# Reading a lysine-rimmed helical groove: a minibinder on a hemerythrin-like domain

The target is a hemerythrin-like domain-containing protein from Campylobacterota, and the binder is an 80-residue helical minibinder. The site sets a mixed chemical problem. A greasy strip runs along the target's helices, but lysines, an acid and several amide side chains surround it. A binder has to cover the strip with nonpolar side chains and still give the charged and polar rim suitable partners. Every structure and every ranking here is computed, not measured, and any of them may be mistaken.

Target sequence: MFFDLFSSKNKKIVKRWMKEHEEIVTLAHKIIAAYSSNNHILAKKELISLNNTAVNHLMNEDIELYKLLKKRNDMHHKIESDIKKFKENFSETKINLMKFLTYYSKAETPLDESFFDQFNSLVGILGERIDFEENNLYQKLEAI

Starting design: MKTMKKDDAVDILEVMIYYLQQERAKKGYSDKDIDDQLIKIISLLEKVTKDEDDNYTFTDEEYKLMIESSVYKPVLKRLQ

On the target, the greasy strip includes V55, L58, M59, I63, I95, M98 and L101. Around it lie D62, the lysines K87, K94, K99 and K106, and a polar end formed by N51, N52, T102 and S105. The binder covers this surface mostly with helix 1 and helix 2, helped by the loop between them and by helix 4. Each candidate is compared with the reference, meaning the best design so far, and replaces it only by ranking better.

## The helix 1 center, the loop and the charged rim

The first candidate carries Y18K and L38A. Binder Y18, in the middle of helix 1, packs against target V55, L58, M59, D62 and M98 and hydrogen-bonds to D62. Binder L38, on helix 2, packs on T102. The candidate ranks worse, and the reference stands. The binder settles into a different pose in which K18 has no lasting contact with the target and A38 only grazes M98. A likely reason is that neither new side chain can supply the nonpolar surface that was lost, though the pair cannot be separated.

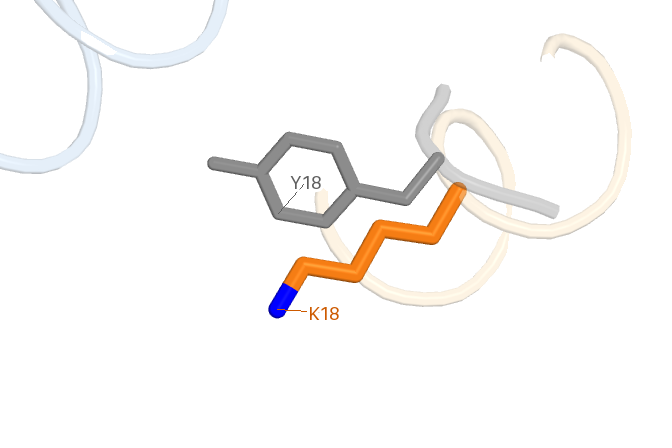
Y18K with the old binder laid onto the new pose, old side chain gray and new one orange; no target residue is close enough to be drawn. Each close-up shows one of several predicted models, with close polar atoms joined by dashes; the text follows the consensus of the predictions, so the two can differ.

The next candidate combines Y29S with L79V. Loop residue Y29 packs on target I48 and S105 and hydrogen-bonds to N51 and N52, while L79 on helix 4 packs on Y66. This pair is computed to be strongly unfavorable, so the reference is unchanged. Neither S29 nor V79 keeps a steady contact, and a new hydrogen bond from binder S30 to target E108 does not make up for it. Both replacements are smaller, which probably leaves surface uncovered at two places.

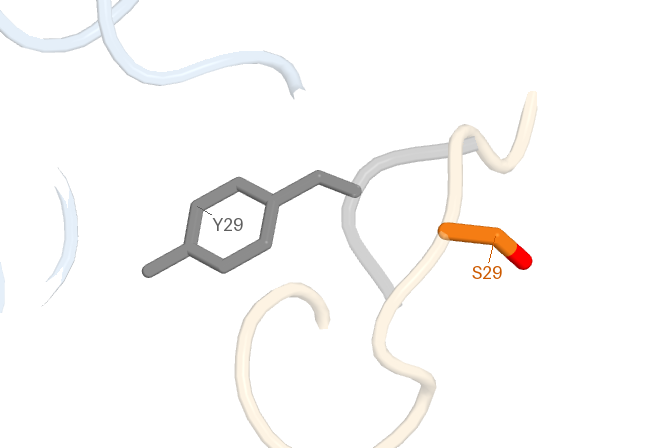
Y29S with the old binder laid onto the new pose; no target residue is close enough to be drawn.

E14K and R24M come together on helix 1. Binder E14 forms a salt bridge with target K94, although it also sits near the like-charged D62. Binder R24 packs on T102, hydrogen-bonds to that residue's backbone and also hydrogen-bonds to S105. Predicted affinity decreases by a large margin, and the reference is kept. The model does not place this complex reliably, so its new contacts cannot be read. One plausible factor is charge: K14 would bring a positive group toward a target surface already rich in lysine.

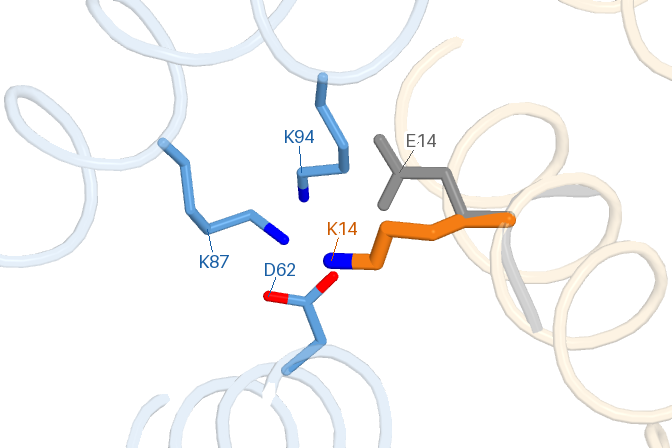
E14K laid onto the pose of the earlier design, with target D62, K87 and K94.

D11G and L79F address the two binder residues that pack on target Y66; D11, on helix 1, also forms a salt bridge with K87. The candidate ranks worse and is set aside. F79 still packs on Y66, and binder D8 gains a hydrogen bond to the same tyrosine, but G11 touches nothing steadily. The lost salt bridge may contribute, since glycine has no side chain to replace it, but L79F cannot be cleared of blame.

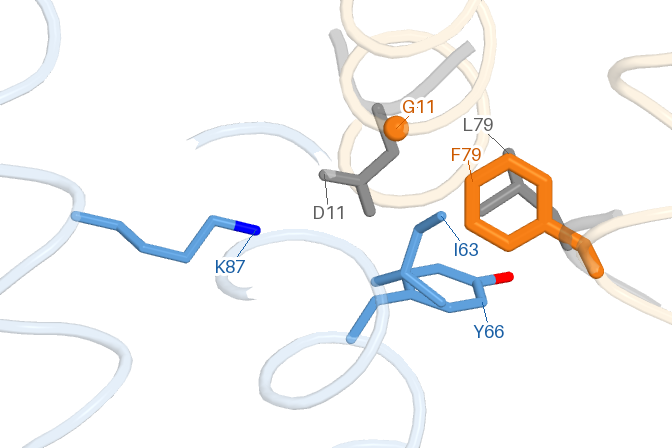
L79F and D11G, with target I63, Y66 and K87.

## Helix 2 and the polar end

I42L is a single replacement on helix 2, where I42 packs on target M98 and K99. It leaves the ranking essentially level, so the reference remains. L42 packs on the same two residues, as might be expected of a side chain equal in size and equally nonpolar. Elsewhere, binder Q21 gains a hydrogen bond to N51 while Y18 loses its packing on M98.

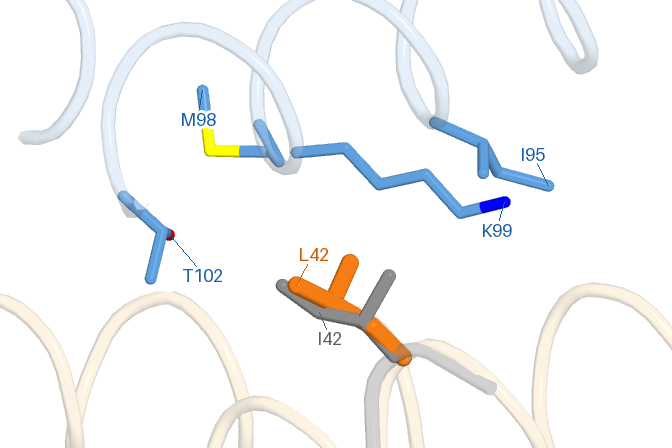
I42L, with target I95, M98, K99 and T102.

R24I tests the helix 1 arginine alone, removing the side chain that packs on target T102 and hydrogen-bonds to the T102 backbone and to S105. This candidate is computed to be unfavorable, and the reference holds. I24 makes no steady contact. Binder Y29 also loses its packing on I48 and its hydrogen bonds to N51 and N52, while D35 gains a salt bridge with K106. The simplest inference is that isoleucine cannot satisfy this polar end of the site as arginine does.

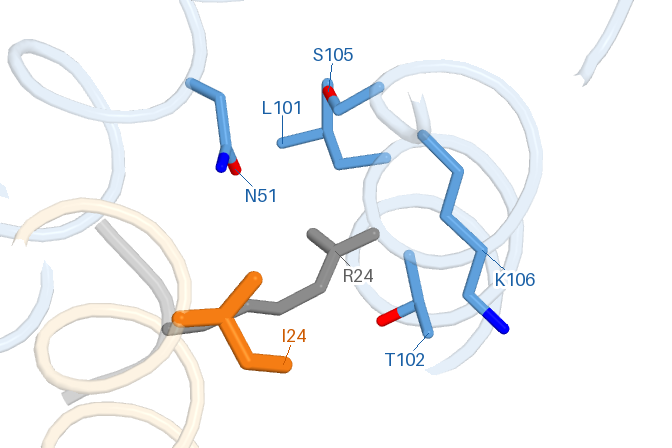
R24I, with target N51, L101, T102, S105 and K106.

Y29G and R78A trim the loop and helix 4 together. Y29 has the contacts with I48, N51, N52 and S105 described above, and R78 packs on I63. The outcome is about even with the reference, which stays in place. G29 only skims S105, K106 and A107, and A78 is similarly light against I63 and K67. Binder L79 now packs on I63, which may offset part of the loss. The polar contacts of Y29 therefore look less decisive than their number suggests.

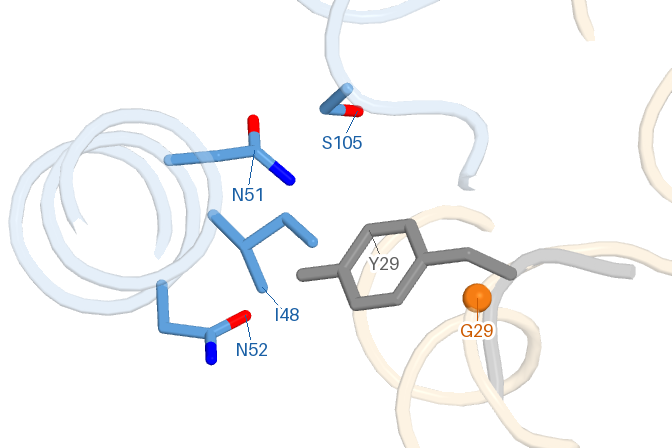
Y29G, with target I48, N51, N52 and S105.

## Helix 1 meets the loop

Q21M is another single replacement on helix 1. Q21 packs on target V55 and hydrogen-bonds to T102. The candidate ranks better, and M21 is carried forward in the new reference. The hydrogen bond disappears, but M21 packs on both V55 and L101. A flexible nonpolar side chain probably suits these two greasy neighbors better than an amide does.

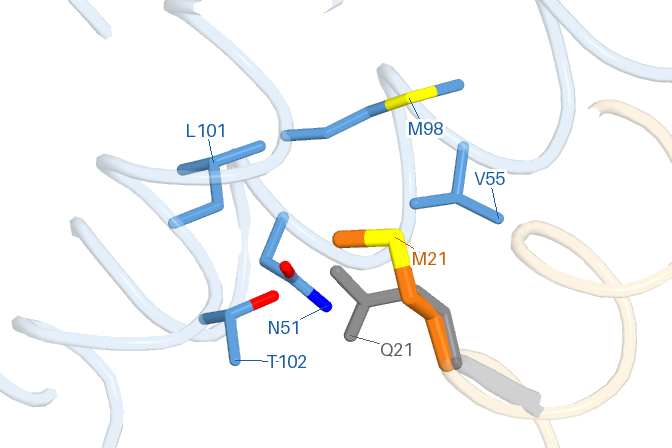
Q21M, with target N51, V55, M98, L101 and T102.

Y29F and D35E are added to that reference. Y29 still packs on I48 and S105 and hydrogen-bonds to N51 and N52; D35, at the helix 2 end of the loop, only brushes K106. Predicted affinity increases, and both replacements are carried forward. F29 gives up the hydrogen bonds but packs on I48, N51, S105 and K106. E35 packs on K106 and forms a salt bridge with it, plausibly because glutamate is longer than aspartate. Binder R24 loses its hydrogen bond to S105 and L79 gains packing on I63. How the two replacements share the gain is unknown.

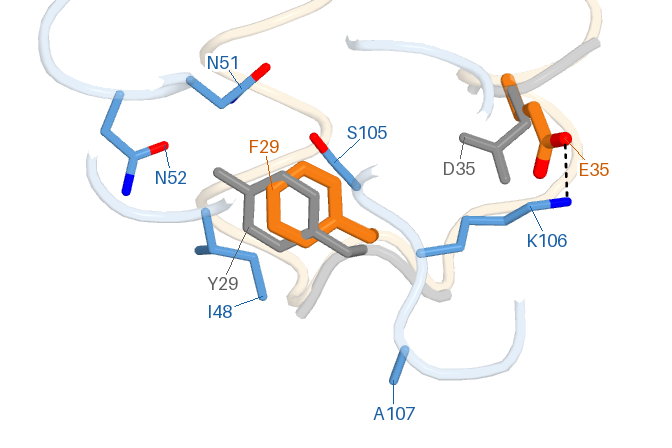
Y29F and D35E, with target I48, N51, N52, S105, K106 and A107.

I42L returns in the new reference, this time with K5L. Binder K5, on a short strand, has no steady contact with the target, and I42 packs on M98 and K99. The pair ranks worse, leaving the reference as it was. L5 also touches nothing, and L42 keeps both of its partners. The visible losses are elsewhere: E14 from M98, F29 from N51, and the salt bridge between E35 and K106. The local contacts do not explain why these shift.

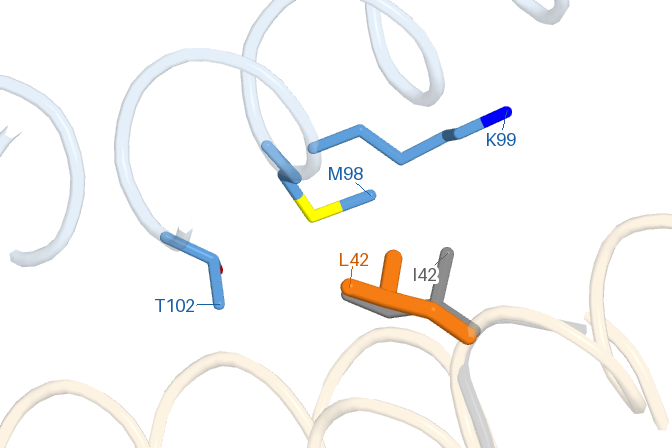
I42L, with target M98, K99 and T102.

## The flanks of helix 1

D11S and Q22R change two helix 1 positions. D11 packs on target Y66 and pairs with K87, while Q22 packs on V55. There is no clear change in rank, so the reference is retained. S11 keeps the packing on Y66 but loses the salt bridge, and R22 packs on M59 instead of V55. Binder E14 picks up a salt bridge with K87 and D8 a hydrogen bond to Y66. These substitute contacts may be why the score balance holds.

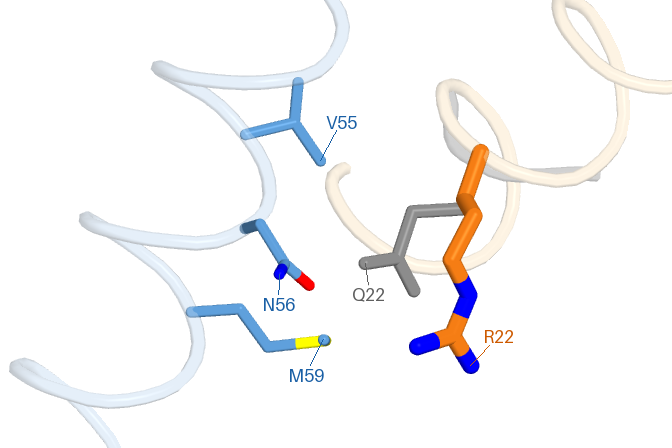
Q22R, with target V55, N56 and M59.

D7E and A25Q follow, also on helix 1. D7 has no steady target contact, and A25 lies lightly against N51 and N52. The candidate is computed to be unfavorable and goes no further. E7 barely reaches K84. Q25 hydrogen-bonds to N51 and packs on N52, yet F29 loses its packing on N51 and E35 loses both its packing on K106 and its salt bridge. The bulkier Q25 may disturb the neighboring loop, so a local gain need not be a net one.

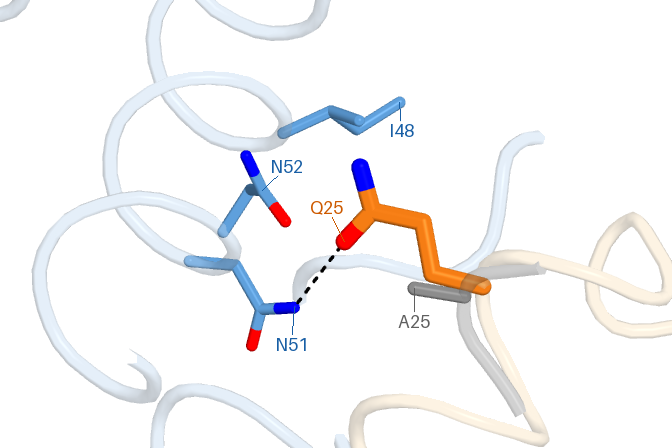
A25Q, with target I48, N51 and N52.

## The helix 2 face

E35M and L38V sit on the same helix. E35 packs on and pairs with target K106, and L38 packs on T102. This candidate ranks worse, and the reference survives. V38 still packs on T102, whereas M35 has only slight contact with T102 and K106. Methionine carries no charge to pair with the lysine, which may account for part of the drop. L45 and E14 also lose their packing on M98.

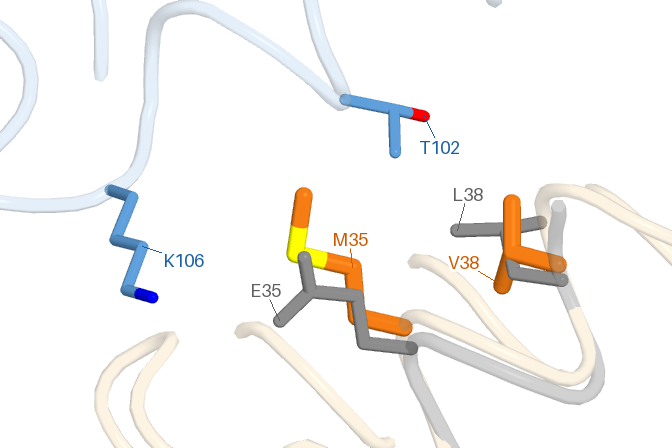
E35M and L38V, with target T102 and K106.

L45K stands alone. L45, farther along helix 2, packs on target I95 and M98. Predicted affinity decreases sharply, and the reference is not replaced. K45 still packs on I95 but loses M98, and contacts made by E14, Q22 and L79 are lost as well. The likely cost is placing a charged group where the target offers mainly nonpolar surface.

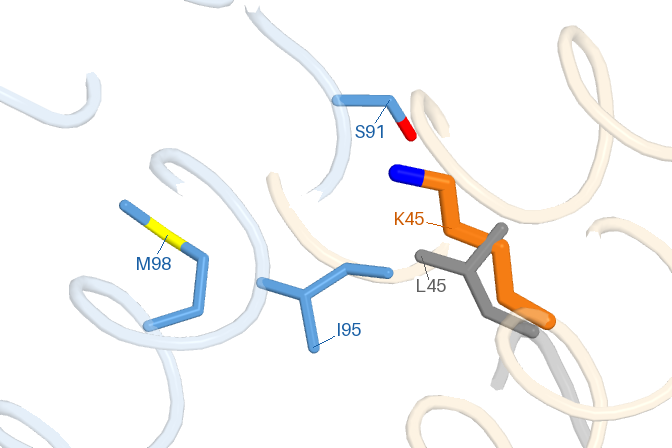
L45K, with target S91, I95 and M98.

## The helix 1 core

E14D and Y18I return to the center of helix 1. E14 packs on target K94 and M98 and forms a salt bridge with K94; Y18 packs on V55, L58, M59, D62 and M98 and hydrogen-bonds to D62. The pair ranks far worse, and the reference is untouched. D14 keeps the salt bridge but not the packing on M98. I18 keeps V55, L58 and M59 but loses D62 and M98. Isoleucine is nonpolar yet has no hydroxyl for D62, a probable part of the cost, though E14D may share it.

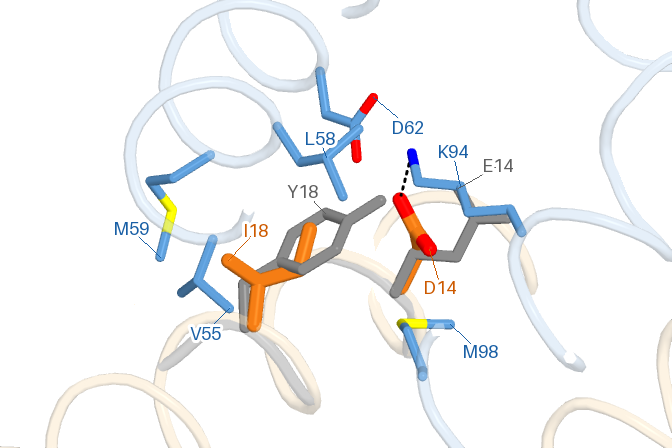
Y18I and E14D, with target V55, L58, M59, D62, K94 and M98.

I17L and Q22F enlarge or reshape the nonpolar side of helix 1. I17 packs on target M98, and Q22 packs on V55. The result is strongly unfavorable by prediction, so the reference stays. L17 still packs on M98, and F22 reaches V55, N56 and M59, more than Q22 does. E14, M21 and F29 each lose a contact, but the contacts alone do not explain so large a drop.

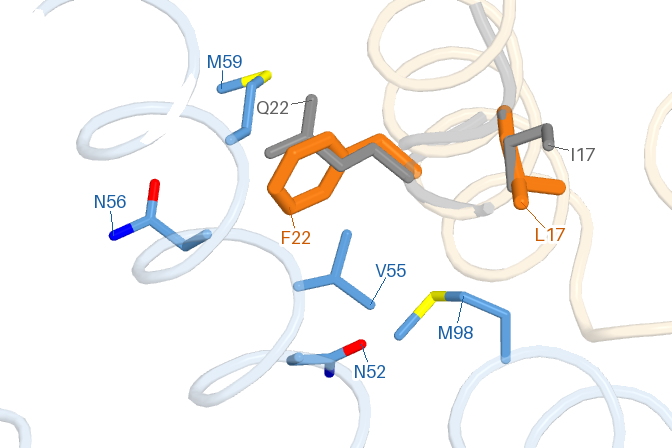
Q22F and I17L, with target N52, V55, N56, M59 and M98.

## What this target wants from a binder

The best design carries Q21M, Y29F and D35E, and it ranks far better than the starting design.

Final design: MKTMKKDDAVDILEVMIYYLMQERAKKGFSDKDIEDQLIKIISLLEKVTKDEDDNYTFTDEEYKLMIESSVYKPVLKRLQ

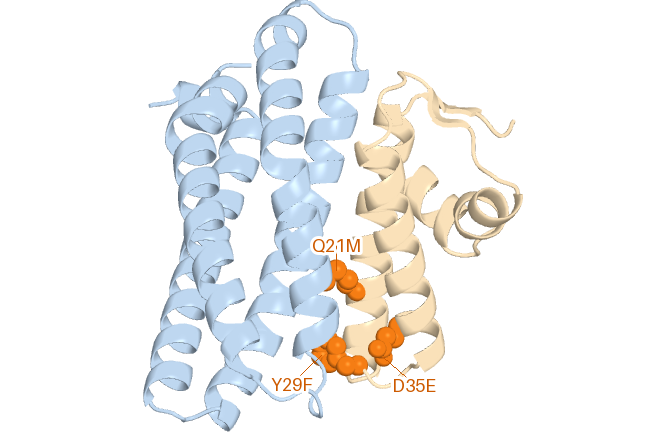
The whole final complex, with the target pale blue, the binder pale orange and the side chains that differ from the start, at positions 21, 29 and 35, as orange spheres.

The predictions favor a nonpolar center with a polar, charge-matched edge. The clearest evidence comes from binder positions changed alone. Position 21 favors methionine over glutamine against target V55 and L101. Position 24 favors arginine over isoleucine near T102. Position 45 favors leucine, and lysine there is heavily penalized beside I95 and M98. Position 42 accepts isoleucine or leucine.

Other lessons are less certain because replacements came in pairs. Tyrosine at 18 seems valuable for combining broad packing with a hydrogen bond to D62; lysine and isoleucine both appear in losing pairs. At 29, phenylalanine belongs to the winning pair, although glycine in another pair costs little. Glutamate at 35 seems to suit K106 better than aspartate or methionine. Glutamate at 14 is a sensible partner for K94, and leucine at 38 is the safer choice beside T102. Position 11 may tolerate serine better than glycine.

The predictions advise against adding positive charge next to the lysines or the greasy strip, and against assuming that more contact is better. A25Q and Q22F both gain local contacts in candidates that rank lower. A new side chain is best judged by what it does to its neighbors as well as by what it touches itself.